Designing a nanobody against tryptophan synthase alpha chain

The target is the alpha chain of tryptophan synthase, an enzyme of tryptophan biosynthesis, from Ignavibacteriota. The site is a patch of helices and neighboring loops, approached by a 116-residue nanobody. All structures and binding outcomes here come from computation, and none has been measured.

Target sequence: MSYISNYIDTLNKNNRKALSIFLTAGFPNKTNFVDLAKSVLDSGADMIELGIPFSDPLADGPIIQATSKLALDAGVTSKDVLGYAEQISEHSNKPIVLMGYANPIKKYGIENFLRDAANAGAKGLIVPDVPLEEYDSFFNNEIVSQSERSQGLDVILLTTPTSSEERIKQIDKKSSGFVYCVSITGTTGVKDSFDDSTTDNLKRTYSLIQKNKMLIGFGISKPEDVKRFAPFCDGVIVGSRVMKSLLNGEERKETLKIIEQLSEACEL

Starting nanobody: EVQLVESGGGLVQAGGSLRLFCAASGFTVSDNFIAWLRQAPGKRREWVALIAIGGRTYYADSVKDRFTISRDNAKNTVSLQMNSLKPEDTAIYFCARLDVDEPPLWGQGTQVTVSS

Here is the predicted structure of the unmutated complex.
Amino acid sequence: MSYISNYIDTLNKNNRKALSIFLTAGFPNKTNFVDLAKSVLDSGADMIELGIPFSDPLADGPIIQATSKLALDAGVTSKDVLGYAEQISEHSNKPIVLMGYANPIKKYGIENFLRDAANAGAKGLIVPDVPLEEYDSFFNNEIVSQSERSQGLDVILLTTPTSSEERIKQIDKKSSGFVYCVSITGTTGVKDSFDDSTTDNLKRTYSLIQKNKMLIGFGISKPEDVKRFAPFCDGVIVGSRVMKSLLNGEERKETLKIIEQLSEACEL
Amino acid sequence: EVQLVESGGGLVQAGGSLRLFCAASGFTVSDNFIAWLRQAPGKRREWVALIAIGGRTYYADSVKDRFTISRDNAKNTVSLQMNSLKPEDTAIYFCARLDVDEPPLWGQGTQVTVSS
Repeated sequence: MSYISNYIDTLNKNNRKALSIFLTAGFPNKTNFVDLAKSVLDSGADMIELGIPFSDPLADGPIIQATSKLALDAGVTSKDVLGYAEQISEHSNKPIVLMGYANPIKKYGIENFLRDAANAGAKGLIVPDVPLEEYDSFFNNEIVSQSERSQGLDVILLTTPTSSEERIKQIDKKSSGFVYCVSITGTTGVKDSFDDSTTDNLKRTYSLIQKNKMLIGFGISKPEDVKRFAPFCDGVIVGSRVMKSLLNGEERKETLKIIEQLSEACEL
Repeated sequence: EVQLVESGGGLVQAGGSLRLFCAASGFTVSDNFIAWLRQAPGKRREWVALIAIGGRTYYADSVKDRFTISRDNAKNTVSLQMNSLKPEDTAIYFCARLDVDEPPLWGQGTQVTVSS
């Protein structure tokens, strides 16, 4: 069992769903980012996801796209993000997951990036634009193959609501740590709740994910959303709500209060 | 009905100025994040400017110090003042209402053409 899988399993056995908080690395600014990330972990996040800024983050919602552009314009690089991960890992043993897109990682050098990420203390990597079919050519590396022994780096793959049963099973076999399940809310708003088809899709996906833990990474902004989806997942990833607070210029204590409230909802 | 309608586009000489307007109906602009984006021919849509609910503004580096986003709550509009225009500012400009878990609400866009 990988480090991340074992960590989430321990939380779940203690009647808690995992709370992962996504931050755009280096936003609102480079100087204070690491302190923000440490405070997020200390306020109830079980894991933290650092988004490497990119000009075309297609898998992200519009708030995260905006913060990614702002961080990129401020000069945040992949090297900076690895440095942030190192500093955060010196503070906390909670898992750090990096989220990046294929082109910046290729420009860094794939082998160098994977090694440097693991050495910085990252435990997982999400590359949303590298699909299952390209996995072996992109992630053929010892650091990835060692993840099942709680060493090296988990590569986390995504499912979509349109993924077939066979596709979900293949993603589960190839993914390590957890499977990132996208919850689609495109035709209904969060305030109007997720409809029955979203719930049925999550139930189906959850029953098919047998190797990994399953985290839901869309459509969660309030404690009641967490409670609604808790029966159908092992944890949640929340980014847009937190990044909205930061983008709006809210004080840190107000942003951290959001995390505390979400963390309380993760207790069963 | 909930919609955004852009206006104010047109042809302008390099170095000139233009003001775009985004009129909202069915919702209040001051309760929402409103952004301007642009799409040049053959390119992806890119962020230009954003005004947050509390009035804080953000700009892409390529337009910083030349463009100003502002909000008129009485008219329920957001505007983009564009100064010192360059040929590379030529694009269709869209305003959008952003939300955490809902798709963006887009306007139809307005063409801005900057001649050299």

Numbering runs sequentially along each chain, without an antibody scheme. At the start, the binder's CDR1 and CDR2 loops lie around target residues K244, L247 and N248. CDR3 reaches target P62, S221 and the helix near S240, while the framework meets target residues between D56 and D73. Each candidate makes replacements in the binder and is compared with the template, the best design so far.

Candidate 1. Q: D99 in CDR3 only grazes target P62 and I63. What happens when D99G removes its side chain? A: The candidate scores below the template, and the model can no longer place the binder reliably. Such faint contacts do not explain the loss, though glycine may leave the loop too flexible.

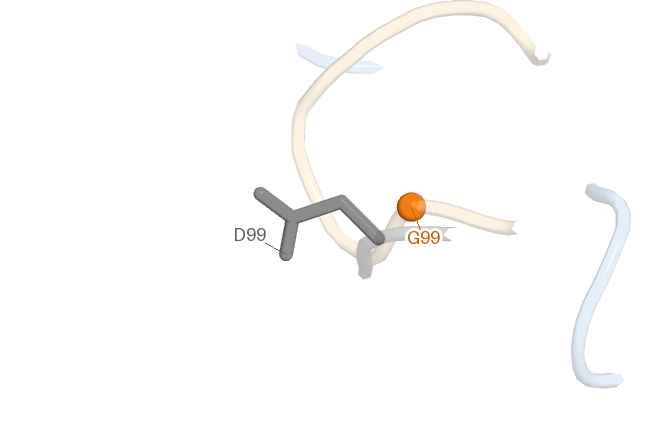
D99G, with no target residue near enough to draw; close-ups show old side chains in gray, new ones in orange and target residues in blue. Here and below, any dashes link polar atoms that lie close in one sampled model; a bond that most other predictions lack is treated as absent in the text.

Candidate 2. Q: L98 in CDR3 rests against target P62. How does the larger, aromatic side chain of L98F fare? A: It is computed to be unfavorable, with no dependable binding geometry. A rigid ring may fit poorly where leucine meets the proline.

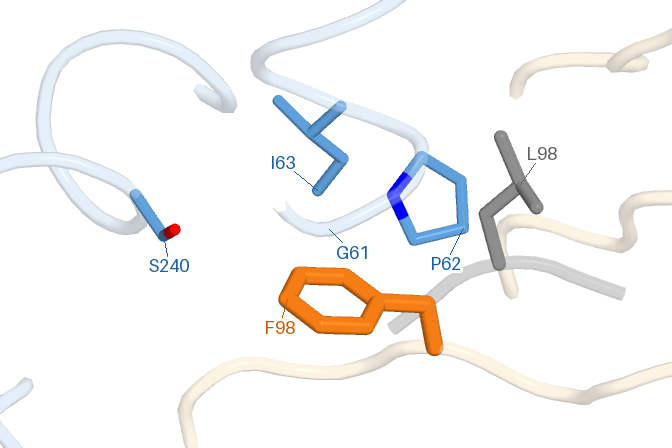
L98F near target G61, P62, I63 and S240.

Candidate 3. Q: L50 in CDR2 touches target L247. In CDR3, V100 lies against target S240, R241 and K244, and P103 has no steady partner. What does L50P+V100K+P103G do? A: This combination scores below the template and leaves the placement uncertain. Proline could distort a strand, lysine could repel the target's basic residues, and glycine could loosen CDR3, but their effects cannot be separated.

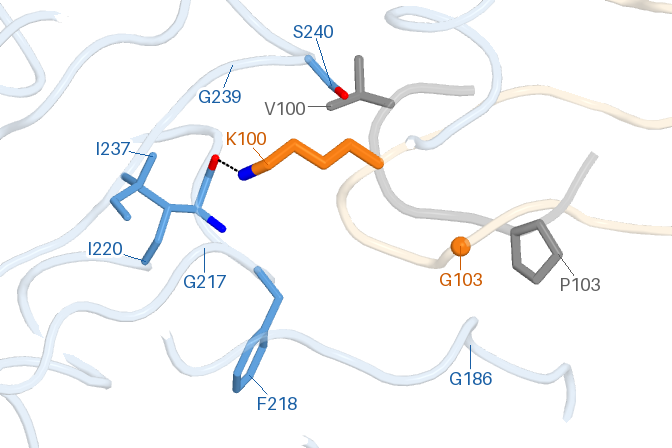
V100K and P103G, with nearby target residues including F218, I220 and S240.

Candidate 4. Q: G54 in CDR2 hydrogen-bonds to target N248 through its backbone. What follows from adding a hydroxyl with G54S? A: The candidate scores far above the template and takes its place. S54 keeps the backbone bond, nestles against N248 and adds hydrogen bonds to that residue's side chain and backbone. These small polar additions probably outweigh the lost contact between binder L50 and target L247.

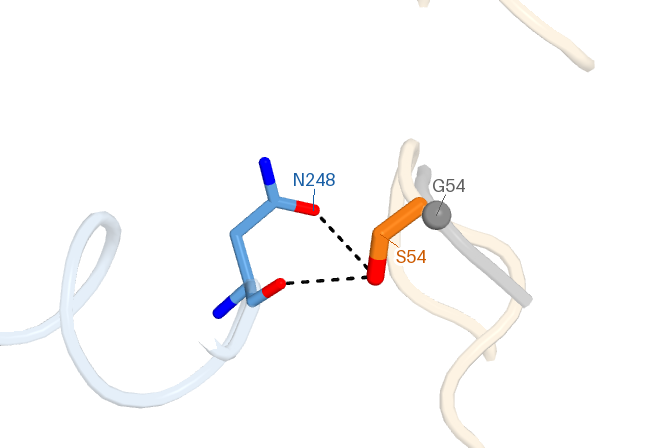
G54S beside target N248.

Candidate 5. Q: F33 in CDR1 lies across target K244, L247 and N248. What is the effect of F33I, a smaller, branched hydrophobe? A: It is computed to be strongly unfavorable. I33 reaches only L247, and although binder L50 regains L247, S54 loses much of its hold on N248. The broad ring seems both to cover this helix and to help position CDR2.

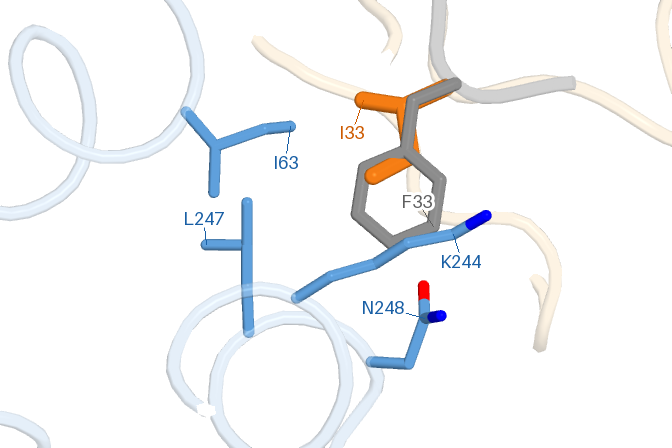
F33I with target I63, K244, L247 and N248.

Candidate 6. Q: D101 in CDR3 hydrogen-bonds to target S221 and sits near the like charge of target D225. How does neutralizing it with D101N turn out? A: The candidate scores about level with the template, which stays. N101 keeps the S221 bond and touches target G219, and binder L50 meets L247 again. Either side chain can supply the hydrogen bond, so the charge appears to matter little in this arrangement.

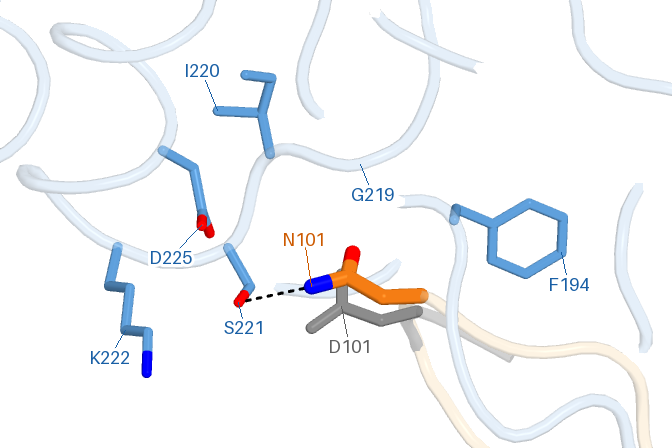
D101N among target residues including G219, S221, K222 and D225.

Candidate 7. Q: N32 in CDR1 has no steady partner, A52 in CDR2 touches target N248, and S54 hydrogen-bonds to the same asparagine. Where does N32D+A52S+S54G land? A: Below the template. D32 forms a salt bridge with target K244 and S52 bonds to N248, while binder L50, L98 and V100 also gain contacts. G54, however, retains only its backbone bond. Given candidate 4, losing the serine is the likely cost, though the other replacements are not tested alone.

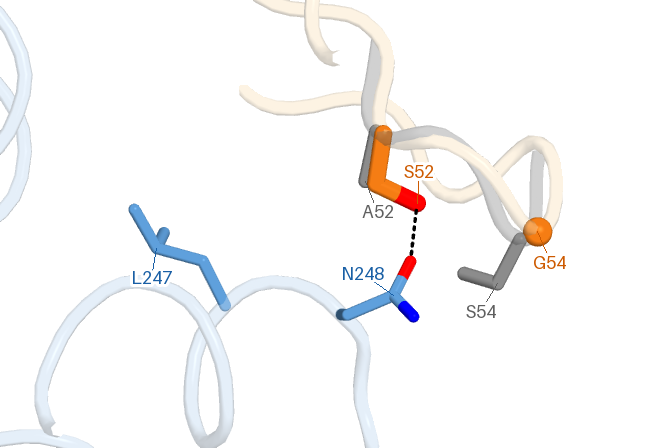
S54G and A52S beside target L247 and N248.

Candidate 8. Q: E102 in CDR3 just brushes target G189 and V190. What comes of reversing its charge with E102K? A: The replacement is computed to be favorable, and the template now carries S54 and K102. The lysine lies against target D192 and hydrogen-bonds to its backbone. Binder D101 gains a salt bridge with target K222, L98 gains a backbone bond to K244, and V100 trades K244 for S221. A positive side chain may suit the acidic D192 neighborhood and help CDR3 settle.

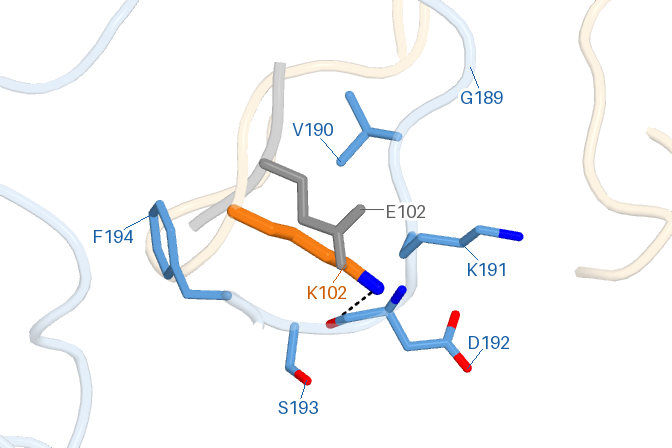
E102K beside the target loop from G189 to F194, including D192.

Candidate 9. Q: D99 now grazes only target I63. What does D99E, the same charge on a longer side chain, bring? A: It scores below the template. E99 makes only glancing contact with target P62 and I63. Elsewhere, binder L98 loses its bond to K244, V100 leaves S221, and framework A60 leaves K69. The cost therefore seems indirect, perhaps arising through the shape of CDR3.

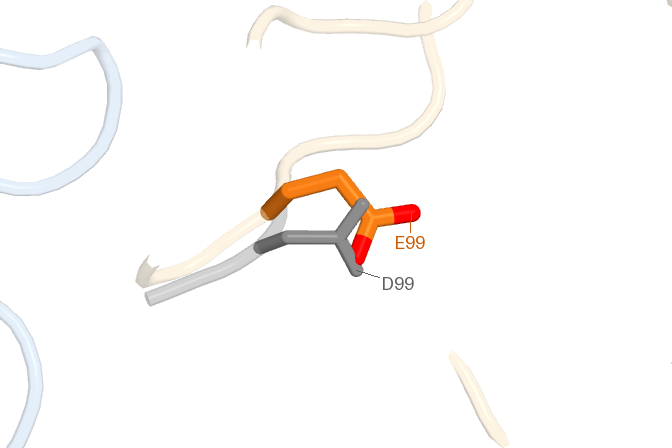
D99E, with no target residue close enough to appear.

Candidate 10. Q: Y58 in CDR2 contacts target L70 and L247 and hydrogen-bonds to the L247 backbone. D99 skims target I63, and P103 now touches target F194. How does Y58K+D99I+P103A compare? A: It scores far below the template, and no trustworthy complex emerges. Lysine would be a poor substitute for a ring between two leucines, but the CDR3 replacements may share the blame.

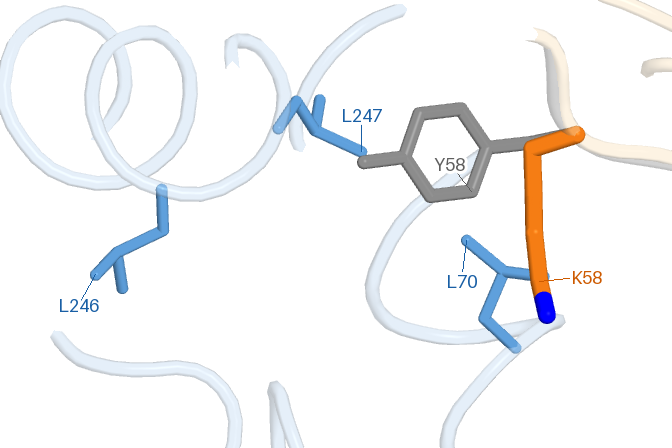
Y58K, laid onto the earlier design's pose, with target L70, L246 and L247.

Candidate 11. Q: D99 has only its faint contact with the hydrophobic target residue I63. What about the nonpolar replacement D99M? A: This is computed to be strongly unfavorable, and the binder's position becomes uncertain. Direct contacts again offer no explanation. With glycine, glutamate and methionine each falling short alone, aspartate may support this particular loop conformation.

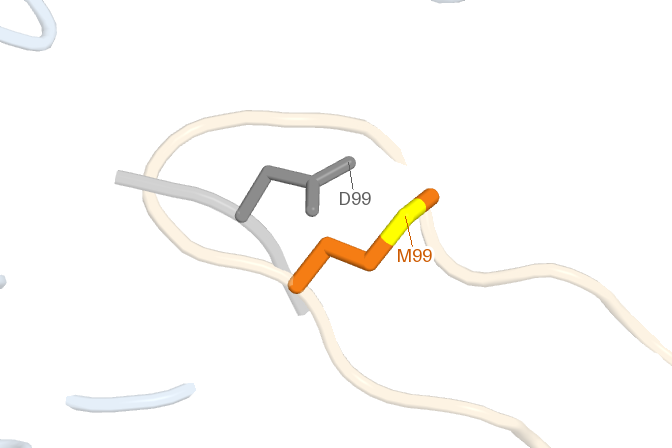
D99M, with no target residue within drawing range.

Candidate 12. Q: R56 in CDR2 lies against target G249. How does R56Y, exchanging a flexible cation for an aromatic ring, perform? A: The candidate scores far below the template. Y56 still touches G249, and binder L50 and V100 regain L247 and K244. Yet framework R44, W47 and A60 lose target L58, A66 and K69, respectively. The ring may tilt the binder, although the local contact does not account for so large a drop.

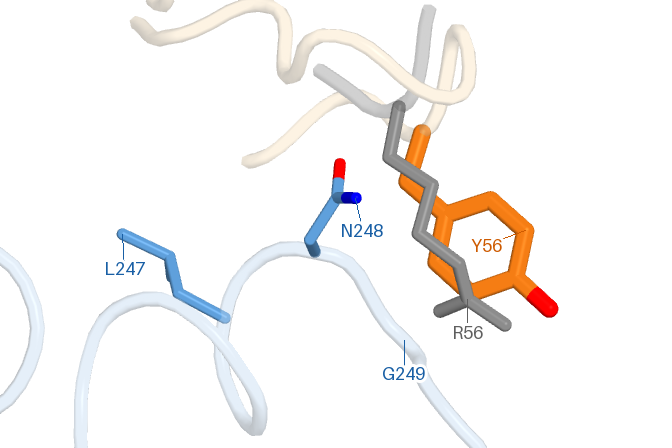
R56Y near target L247, N248 and G249.

Candidate 13. Q: F33 covers target K244, L247 and N248, L50 lightly touches target A66 and L247, and K102 bonds to the target D192 backbone. What results from F33A+L50F+K102R? A: The set is computed to be strongly unfavorable, with no convincing placement. Removing the F33 ring is a plausible cause after candidate 5, but the bulkier F50 or R102 could also contribute.

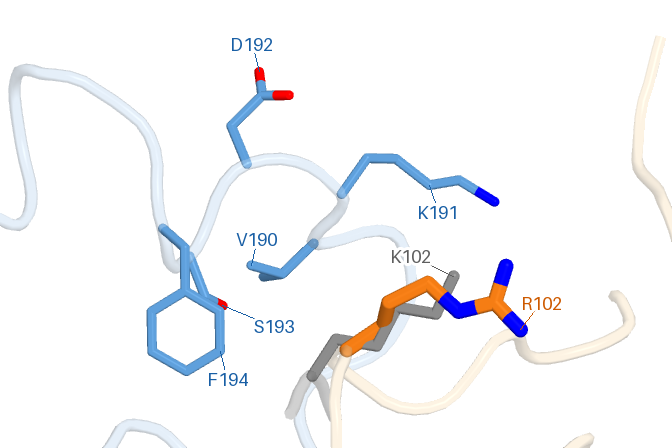
K102R beside target V190, K191, D192, S193 and F194.

Candidate 14. Q: In CDR3, D99 grazes target I63, V100 lies against target S221, S240 and R241, and P104 touches target P62. How does D99E+V100D+P104A fare? A: It scores above the template and replaces it. The binder shifts: D100 hydrogen-bonds to the target G219 backbone, A104 skims target G189, and E99 has no steady partner. Binder F33 gains I63, and A35 and W47 gain P62, while F33 leaves L247, R44 leaves D56 and W47 leaves K69. Removing proline may let CDR3 refold around new polar contacts. No single replacement can be credited, and since D99E was unfavorable alone, its effect is either outweighed or changed by its neighbors.

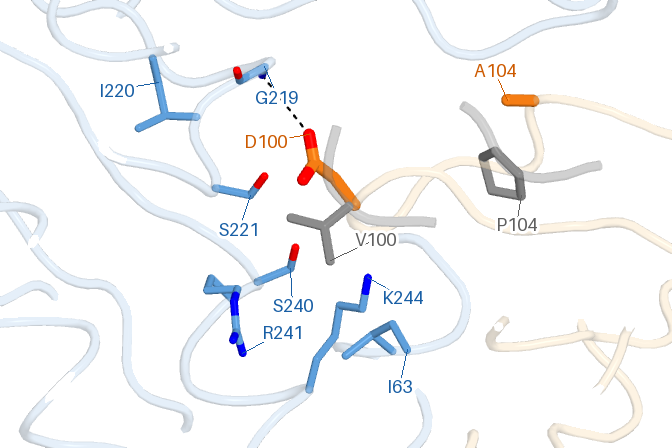
V100D and P104A, with target residues including I63, G219, S221 and S240.

Candidate 14 is the best design overall. It carries G54S+D99E+V100D+E102K+P104A and scores far above the starting nanobody, with a confidently predicted interface.

Final nanobody: EVQLVESGGGLVQAGGSLRLFCAASGFTVSDNFIAWLRQAPGKRREWVALIAISGRTYYADSVKDRFTISRDNAKNTVSLQMNSLKPEDTAIYFCARLEDDKPALWGQGTQVTVSS

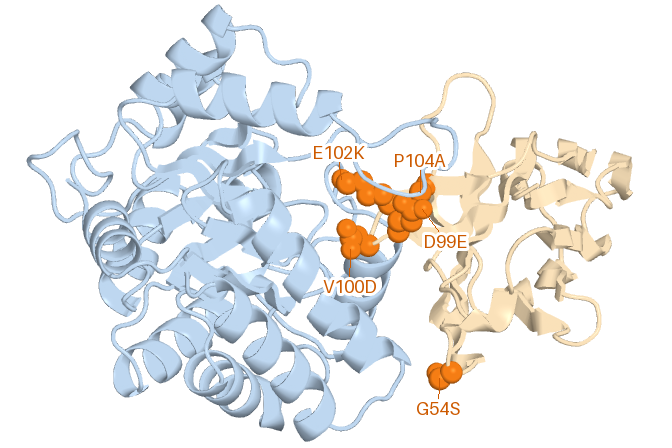
The whole final complex, with the target in pale blue, the binder in pale orange and side chains that differ from the start as orange spheres.

What does this target want from a binder? Around target N248, the predictions favor a small hydrogen-bonding serine at binder position 54, supported by the aromatic F33. Binder Y58 lies against target A66, L70 and L247, and R56 meets N248 and G249. Target P62 and I63 take nonpolar cover, supplied by binder F33, A35, W47, L50 and L98.

The target's loops take polar partners from CDR3. In the final model, binder D100 bonds to the G219 backbone and D101 to the backbones of G61, I63 and I64. K102 now bonds to target S183 and touches T185, having left D192. In the framework, binder D61 forms a salt bridge with target K69.

The predictions argue against shrinking F33, returning position 54 to glycine, or placing tyrosine at 56 or phenylalanine at 98. They also disfavor changing D99 alone, a reminder that a residue with almost no target contact can still matter.